# Minibinder design against a DUF192 domain-containing protein

Target, a DUF192 domain-containing protein from the DPANN group (possibly a single domain): MKLNLEDKEYELKEVKGLWKVKGLMFSKKKNLIFDLKGRKELIHGLFVFFPLKLYFLDENYNILEKGELKPFGFYLPKVKAKWLVEVS

Starting binder: DPEIRKRLKELAAELKSLGAKKAERELGDDEEKKKAFYEALALGIEIIIKNNDVELLEFSVEAMKQ

This is the structural model for those sequences.
Amino acid sequence: MKLNLEDKEYELKEVKGLWKVKGLMFSKKKNLIFDLKGRKELIHGLFVFFPLKLYFLDENYNILEKGELKPFGFYLPKVKAKWLVEVS
Amino acid sequence: DPEIRKRLKELAAELKSLGAKKAERELGDDEEKKKAFYEALALGIEIIIKNNDVELLEFSVEAMKQ
């Protein structure tokens, strides 16, 4: 799917089911969207070897919170969100 | 190769120690999130060890220090 965020168009791959467990661990750069189902979830960068920009979105794809995840770092969002976008 | 297995054990132990320090520093008393972090760390180490990838485990240790 394609979304415009901060005047930039991203082509995003939705991660479903078991793929949420692996995310970008040991992966090449990919732009991903995850369904957080309105939860406040910890985002970790274990075995992700490049920095990520994070966007936490509501159901209408409005940006609720922005963040950055360093390799092997953590990001704990302050808000519940429907969608997480990870771009690199 | 026993030298590779020895080196992997040493690096895995170092990475686990660094990860524990990082989780305590950044997650504090949030036991649920620390548990999730430790589970992901163990999975990643297991994958690297199965592939005998000493270089990637060395890189992971250095990245965890940052």
């Amino acid at each position: 799917m394609k979304l415009n965020l901060e005047d930039k168009e991203y082509e995003l791959k939705e991660v479903k089911g078991l793929w949420k467990v692996k995310g970008l661990m040991f992966s090449k750069k990919k732009n991903l969207i995850f369904d957080l189902k309105g939860r406040k979830e910890l985002i970790h960068g274990l075995f992700v070897f490049f920095p990520l920009k994070l966007y936490f979105l509501d159901e209408n794809y409005n940006i609720l919170e922005k963040g950055e995840l360093k390799p092997f770092g953590f990001y704990l969002p302050k808000v519940k969100a429907k969608w997480l976008v990870e771009v690199s | 190769d026993p030298e590779i297995r020895k080196r992997l054990k040493e690096l895995a132990a170092e990475l686990k120690s660094l990860g524990a320090k990082k989780a305590e520093r950044e997650l504090g008393d949030d036991e649920e999130k620390k548990k999730a972090f430790y589970e992901a760390l163990a999975l990643g180490i297991e994958i690297i060890i199965k592939n005998n990838d000493v270089e990637l485990l060395e890189f992971s240790v250095e990245a965890m220090k940052q």

All structures and binding effects here are computed predictions, and none has been measured.

## Variant 1: L41I+I48A

L41I+I48A ranks lower than the starting binder, which remains the parent sequence. In the parent's second helix, L41 rests against target L46 and F47, and I48 against target F26 and F47. The variant cannot be placed reliably on the target. Moving a branch and shortening a side chain may together weaken the cover over this hydrophobic patch.

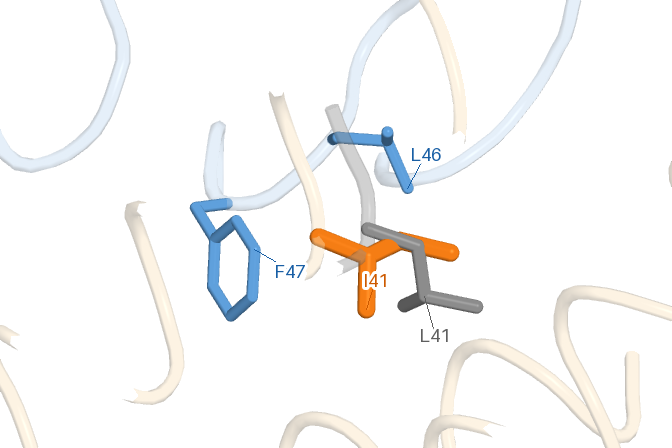
L41I beside target L46 and F47, with the old side chain gray, the new one orange and target residues blue. Each close-up shows one of several predicted models, with close polar atoms joined by dashes; the text counts only contacts that most of the models share.

## Variant 2: L15F+F37Q+F59V

The predicted effect of L15F+F37Q+F59V is negative, and the variant is dropped. The replacements touch all three helices: L15 meets target F47, F37 meets target L46 and F74, and F59 meets target F49. No dependable binding arrangement emerges. Trading the F37 ring for a polar amide could cost hydrophobic contact, but its share is unknown.

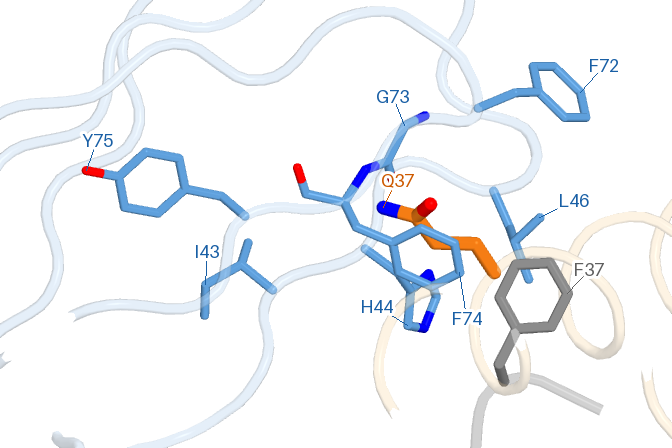
F37Q, laid onto the parent's pose, with target residues including L46 and F74.

## Variant 3: F59R

F59R is predicted to improve binding and enters the parent sequence. This third-helix position lies against target F49 before and after, so the contacts alone do not explain the gain. Arginine may suit the site because it can lie along an aromatic ring while offering its charge to water.

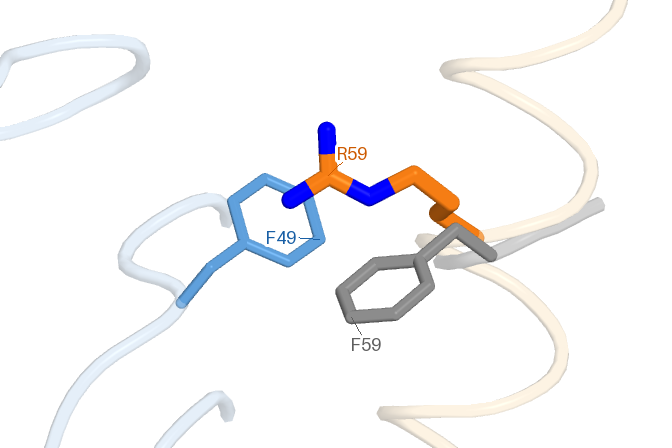
F59R beside target F49.

## Variant 4: L15N+A40I+L41R

L15N+A40I+L41R is inferior by the score and is discarded. I40 reaches beyond alanine's partner, target H44, to target M25 and L46. However, N15 loses target F47, and R41 only grazes target L46 and F47. Binder I45 picks up target F47, while binder K33, I47 and S60 lose target L76, F26 and F47, respectively. The added hydrophobic contact apparently fails to offset the losses.

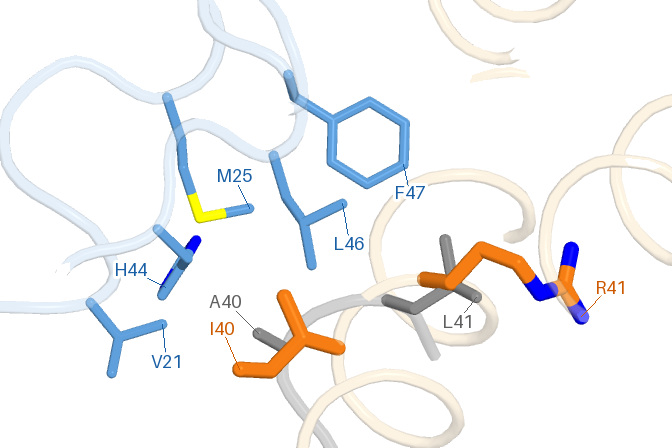
A40I and L41R with target V21, M25, H44, L46 and F47.

## Variant 5: L15F+L56M+S60Q

This combination ranks far lower, leaving the parent unchanged. Binder L15 and S60 both contact target F47 in the parent, S60 also meets target F72, and L56 lies against target F26 and F49. The variant's placement is uncertain. Larger side chains at 15 and 60 may crowd the target's rings.

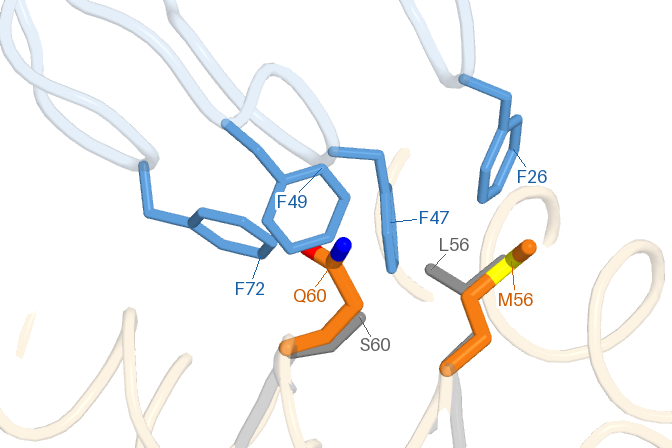
S60Q and L56M, laid onto the parent's pose, with target F26, F47, F49 and F72.

## Variant 6: K33A+L41E+L43A

K33A+L41E+L43A leaves the ranking about level and is not adopted. In the second helix, A33 keeps target L42 but gives up target L76. E41 only brushes target L46 and F47, and A43 loses leucine's faint contact with target V21 and K22. The contacts do not explain this tolerance, although opposing effects could be cancelling.

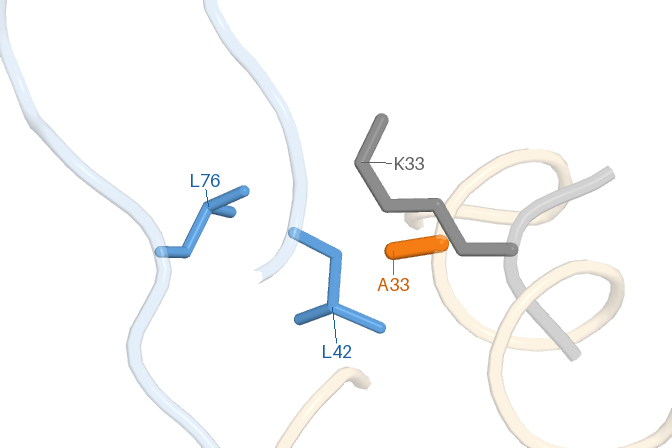
K33A beside target L42 and L76.

## Variant 7: K33A+A63Q

K33A+A63Q is superior by the score, and both replacements carry forward. A33 again retains only target L42. Near the end of the third helix, A63 contacts target F49 and F72, whereas Q63 contacts target P71 and F72. Glutamine may reach farther along this loop while keeping its amide hydrated. Neither replacement is tested alone, so the credit stays with the pair.

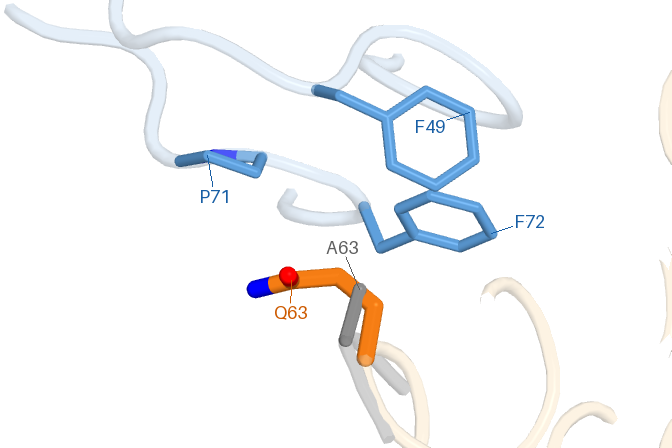
A63Q with target F49, P71 and F72.

## Variant 8: L56F+Q63L

L56F+Q63L is expected to hurt binding greatly, so the parent stands. F56 keeps leucine's partners, target F26 and F49, while L63 retains target F72 but exchanges target P71 for F49. Both new side chains are hydrophobic and both reach target F49, so crowding there is possible. The contacts hardly account for so large a drop.

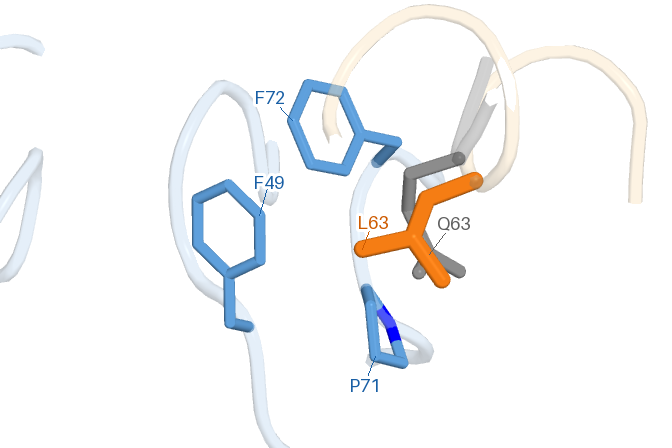
Q63L with target F49, P71 and F72.

## Variant 9: D30G+L41F+S60T

The predicted effect of D30G+L41F+S60T is strongly negative, and none is retained. G30, in a binder loop, loses aspartate's slight contact with target L76. F41 still meets target L46 and F47, and T60 still meets target F47 and F72. Binder K22 gains a hydrogen bond to the target F72 backbone, but binder L15 loses target F47 and Q63 loses target P71. Extra bulk around target F47 may displace the binder.

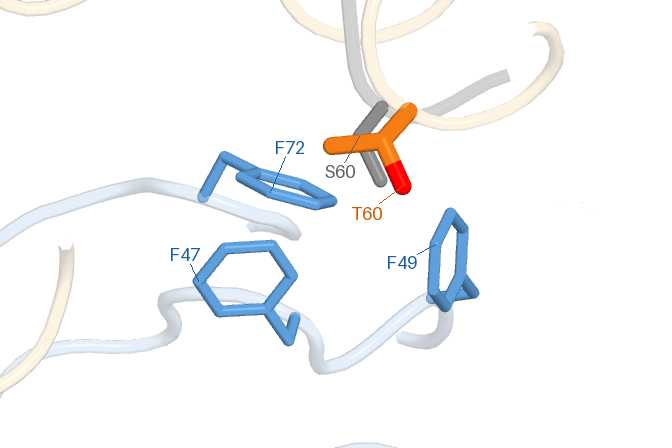
S60T with target F47, F49 and F72.

## Variant 10: K22I+I45L

K22I+I45L makes no appreciable difference to the ranking, and the parent is kept. In the first helix, I22 only skims target F74, which lysine contacts more fully. Position 45 stays at the fringe of target F47. Binder F37 loses target F74 and L41 loses target L46, so the level result suggests some slack in these contacts.

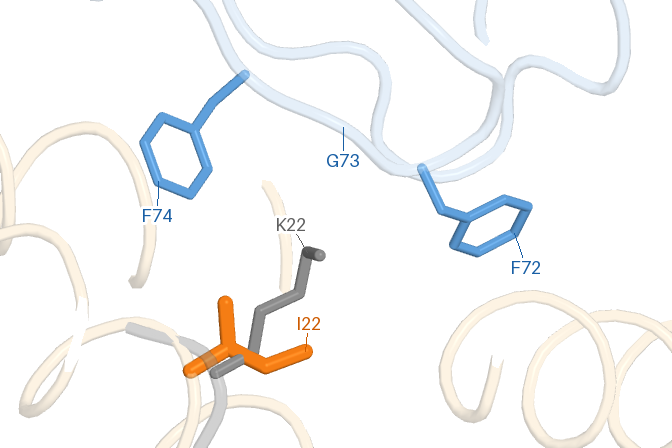
Binder K22I with target F72, G73 and F74.

## Variant 11: E26V+G44F+I45S

E26V+G44F+I45S ranks much lower and is set aside. V26 keeps target F74, and S45 remains marginal to target F47. Whereas G44 only grazes the target, F44 meets target K20, V21, M25, H44, L46 and F47. Binder K22 gains a hydrogen bond to the target F72 backbone, but binder I47 loses target F26. Despite its broad contact, the new ring may wedge apart surfaces that glycine lets approach closely.

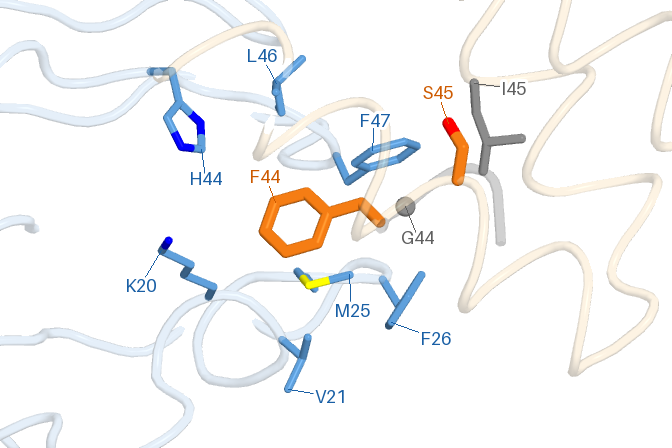
G44F and I45S with target residues including M25, F26, L46 and F47.

## Variant 12: A33W+I47A+I48N

A33W+I47A+I48N is predicted to impair binding and is not carried forward. W33 adds target L76 to its contact with target L42. Farther along the second helix, A47 loses target F26, while N48 loses that ring too and scarcely reaches target F47. Removing both isoleucines probably uncovers more hydrophobic surface than tryptophan makes up for.

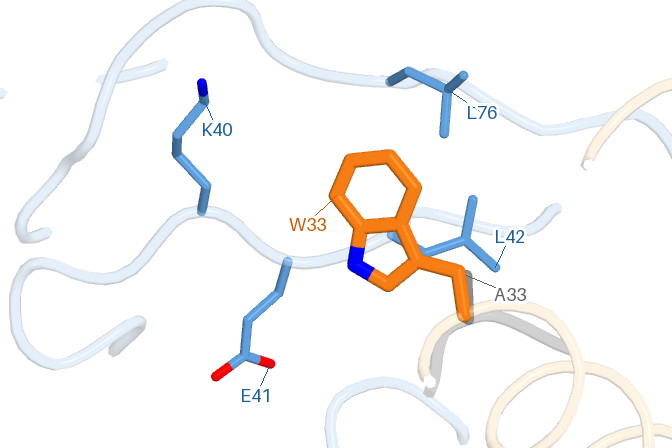
A33W with target K40, E41, L42 and L76.

## Variant 13: L43M

L43M ranks about the same as the parent, which keeps leucine. Flexible methionine turns a glancing contact with target V21 into a fuller one. Closer contact with this small hydrophobic residue appears insufficient on its own to matter.

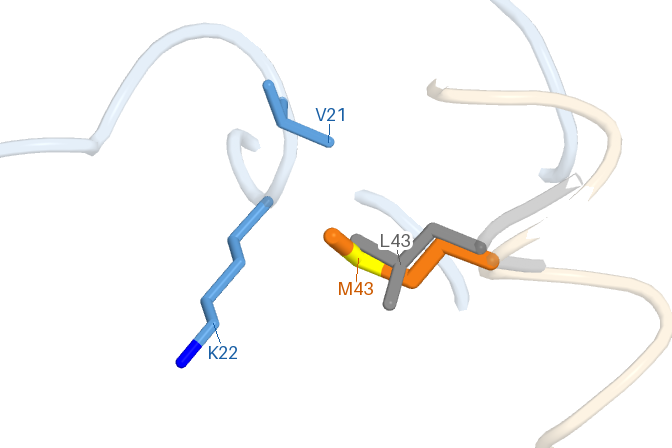
L43M beside target V21 and K22.

## Variant 14: F37W+L43Y

F37W+L43Y is expected to help binding and becomes the parent sequence. W37 preserves phenylalanine's contacts with target L46 and F74 and adds target H44. Y43 trades a faint contact with target V21 for fuller ones with target K22 and M25. Both broad rings plausibly cover more of the target from the second helix, though their contributions cannot be separated.

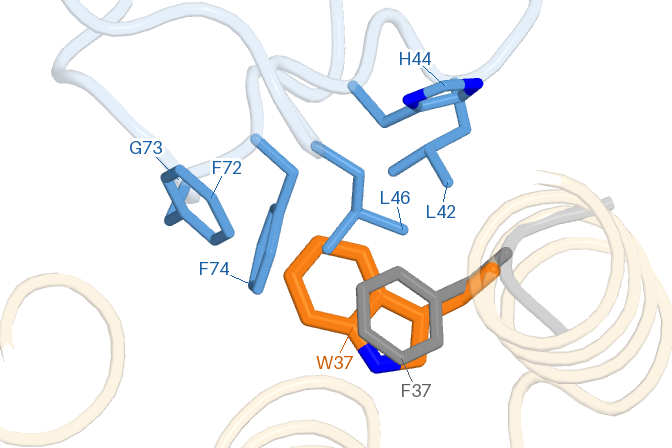
F37W with target residues including H44, L46 and F74.

## Variant 15: D1S+L15V+E26D

D1S+L15V+E26D ranks higher, and all three join the parent. Position 1 makes no lasting target contact in either form. The shorter V15 and D26 keep target F47 and F74, respectively. Binder L27 gains contact with target L42, and Q63 with target F49. Trimming the first helix's side chains may let the binder settle closer.

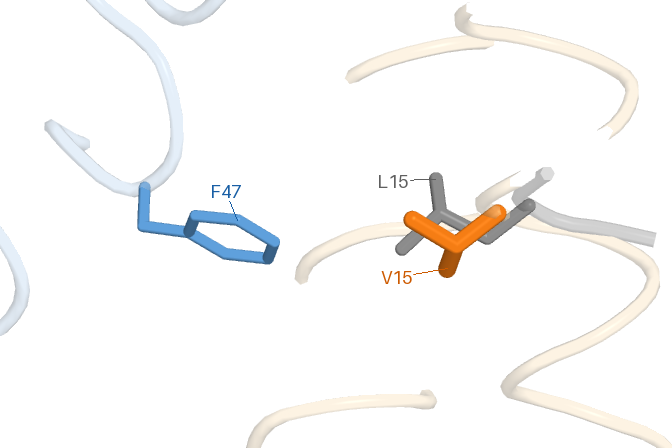
L15V beside target F47.

## Variant 16: A40G+L41F+R59P

This variant is far inferior by the score and is discarded. In the parent, A40 meets target H44, L41 meets target L46 and F47, and R59 meets target F49. The replacements leave no trustworthy model of the complex. Glycine loosens helices and proline interrupts their backbone hydrogen bonds, so the fold itself may suffer, in addition to any crowding by F41.

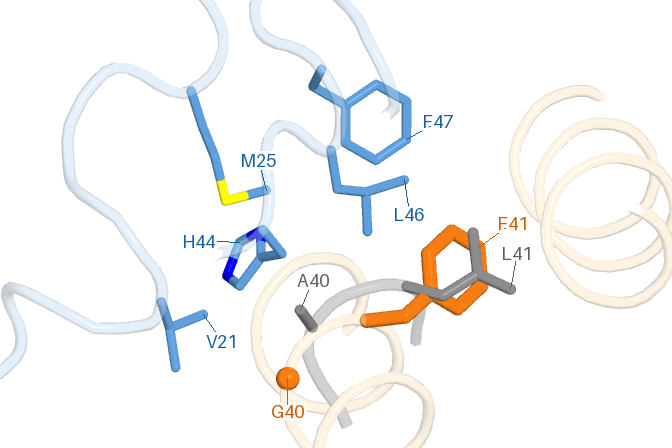
L41F and A40G with target V21, M25, H44, L46 and F47.

## Variant 17: L27A+A40Q

L27A+A40Q is predicted to impair binding severely, and the parent stays. Shortening L27 at the end of the first helix keeps target F74 but loses target L42 and L76. Q40 contacts target V21 instead of H44. Binder K22 shifts from target F74 to F72, V15 loses target F47, and W37 loses target G73. Such scattered changes suggest that the binder shifts on the surface.

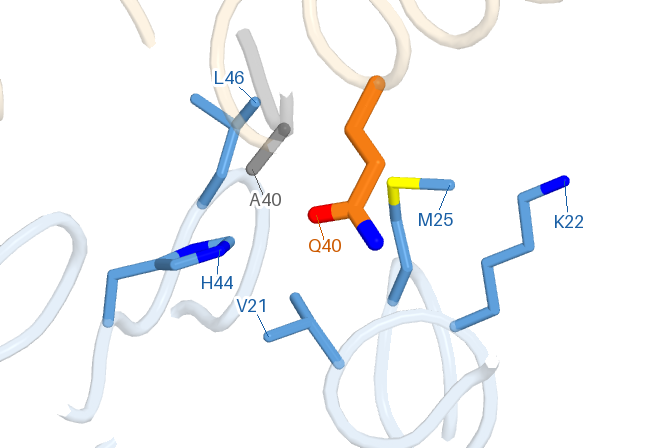
A40Q with target V21, K22, M25, H44 and L46.

## Variant 18: Y43M+L56W

Y43M+L56W ranks lower and is not kept. In the current parent, Y43 spans target W19, V21, K22 and M25, of which M43 retains only V21 and K22. W56 still meets target F26 and F49, but binder Q63 loses target F49. As with L56F, a ring at 56 may be too bulky, although the replacement at 43 could also contribute.

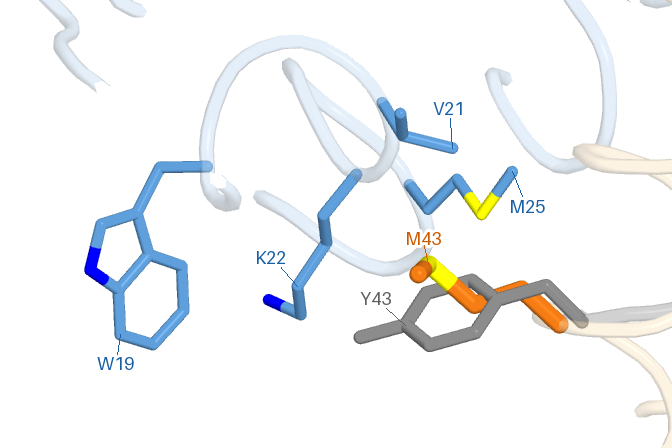
Y43M with target W19, V21, K22 and M25.

## Variant 19: Y43L+L56N

The predicted effect of Y43L+L56N is positive, and both are adopted. L43 keeps target V21 and K22 but gives up target W19 and M25. N56 keeps target F26 and releases F49. Binder E39 gains target V21 and I47 gains target K22, while W37 loses target G73. Because leucine and methionine reach the same residues from 43, the contrast with variant 18 hints that a compact, polar residue at 56 lets the second helix sit better.

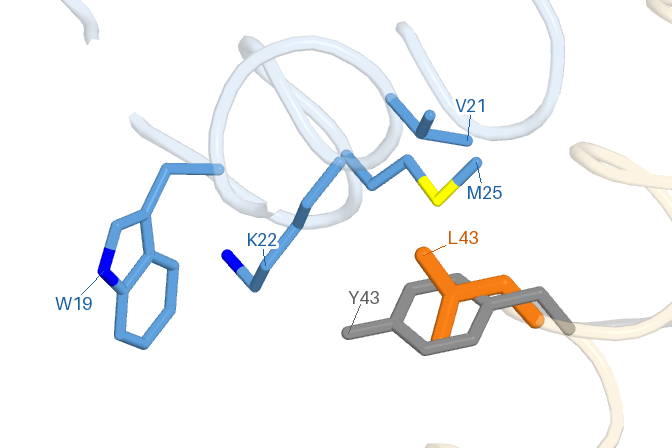
Y43L with target W19, V21, K22 and M25.

## What this target wants from a binder

Variant 19 is the best design overall, ranking far higher than the start, with a confidently predicted interface. It carries D1S+L15V+E26D+K33A+F37W+L56N+F59R+A63Q.

Final binder: SPEIRKRLKELAAEVKSLGAKKAERDLGDDEEAKKAWYEALALGIEIIIKNNDVENLERSVEQMKQ

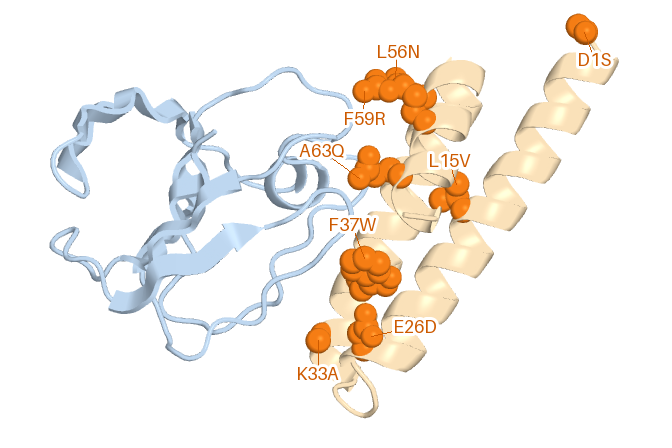
The final complex, with the target pale blue, the binder pale orange and side chains that differ from the start as orange spheres.

The predictions favor hydrophobic cover for the target's aromatic-rich loops, chiefly from the binder's second helix. Binder W37 spans target H44, L46 and F74, L41 meets target L46 and F47, and I47 and I48 cover target F26. From the first helix, V15 meets target F47 and L27 meets target L42 and F74. Leucine is the favored choice at binder 41, although glutamate is tolerated in one combination.

The models also favor small side chains at binder A40, G44 and S60. Around target F26, F49, P71 and F72, they favor polar residues on the third helix: compact N56 and the longer R59 and Q63. Binder 43 accepts several side chains, and binder 22 and 33 also appear accommodating.

The predictions argue against rings at binder 15, 41, 44 and 56, against shortening L27 or the isoleucines at 47 and 48, and against adding glycine or proline within helices. Most of these lessons come from combined replacements, with only F59R showing a predicted gain on its own. Additional contact does not reliably raise the ranking, and appears most useful when the rest of the interface stays in place.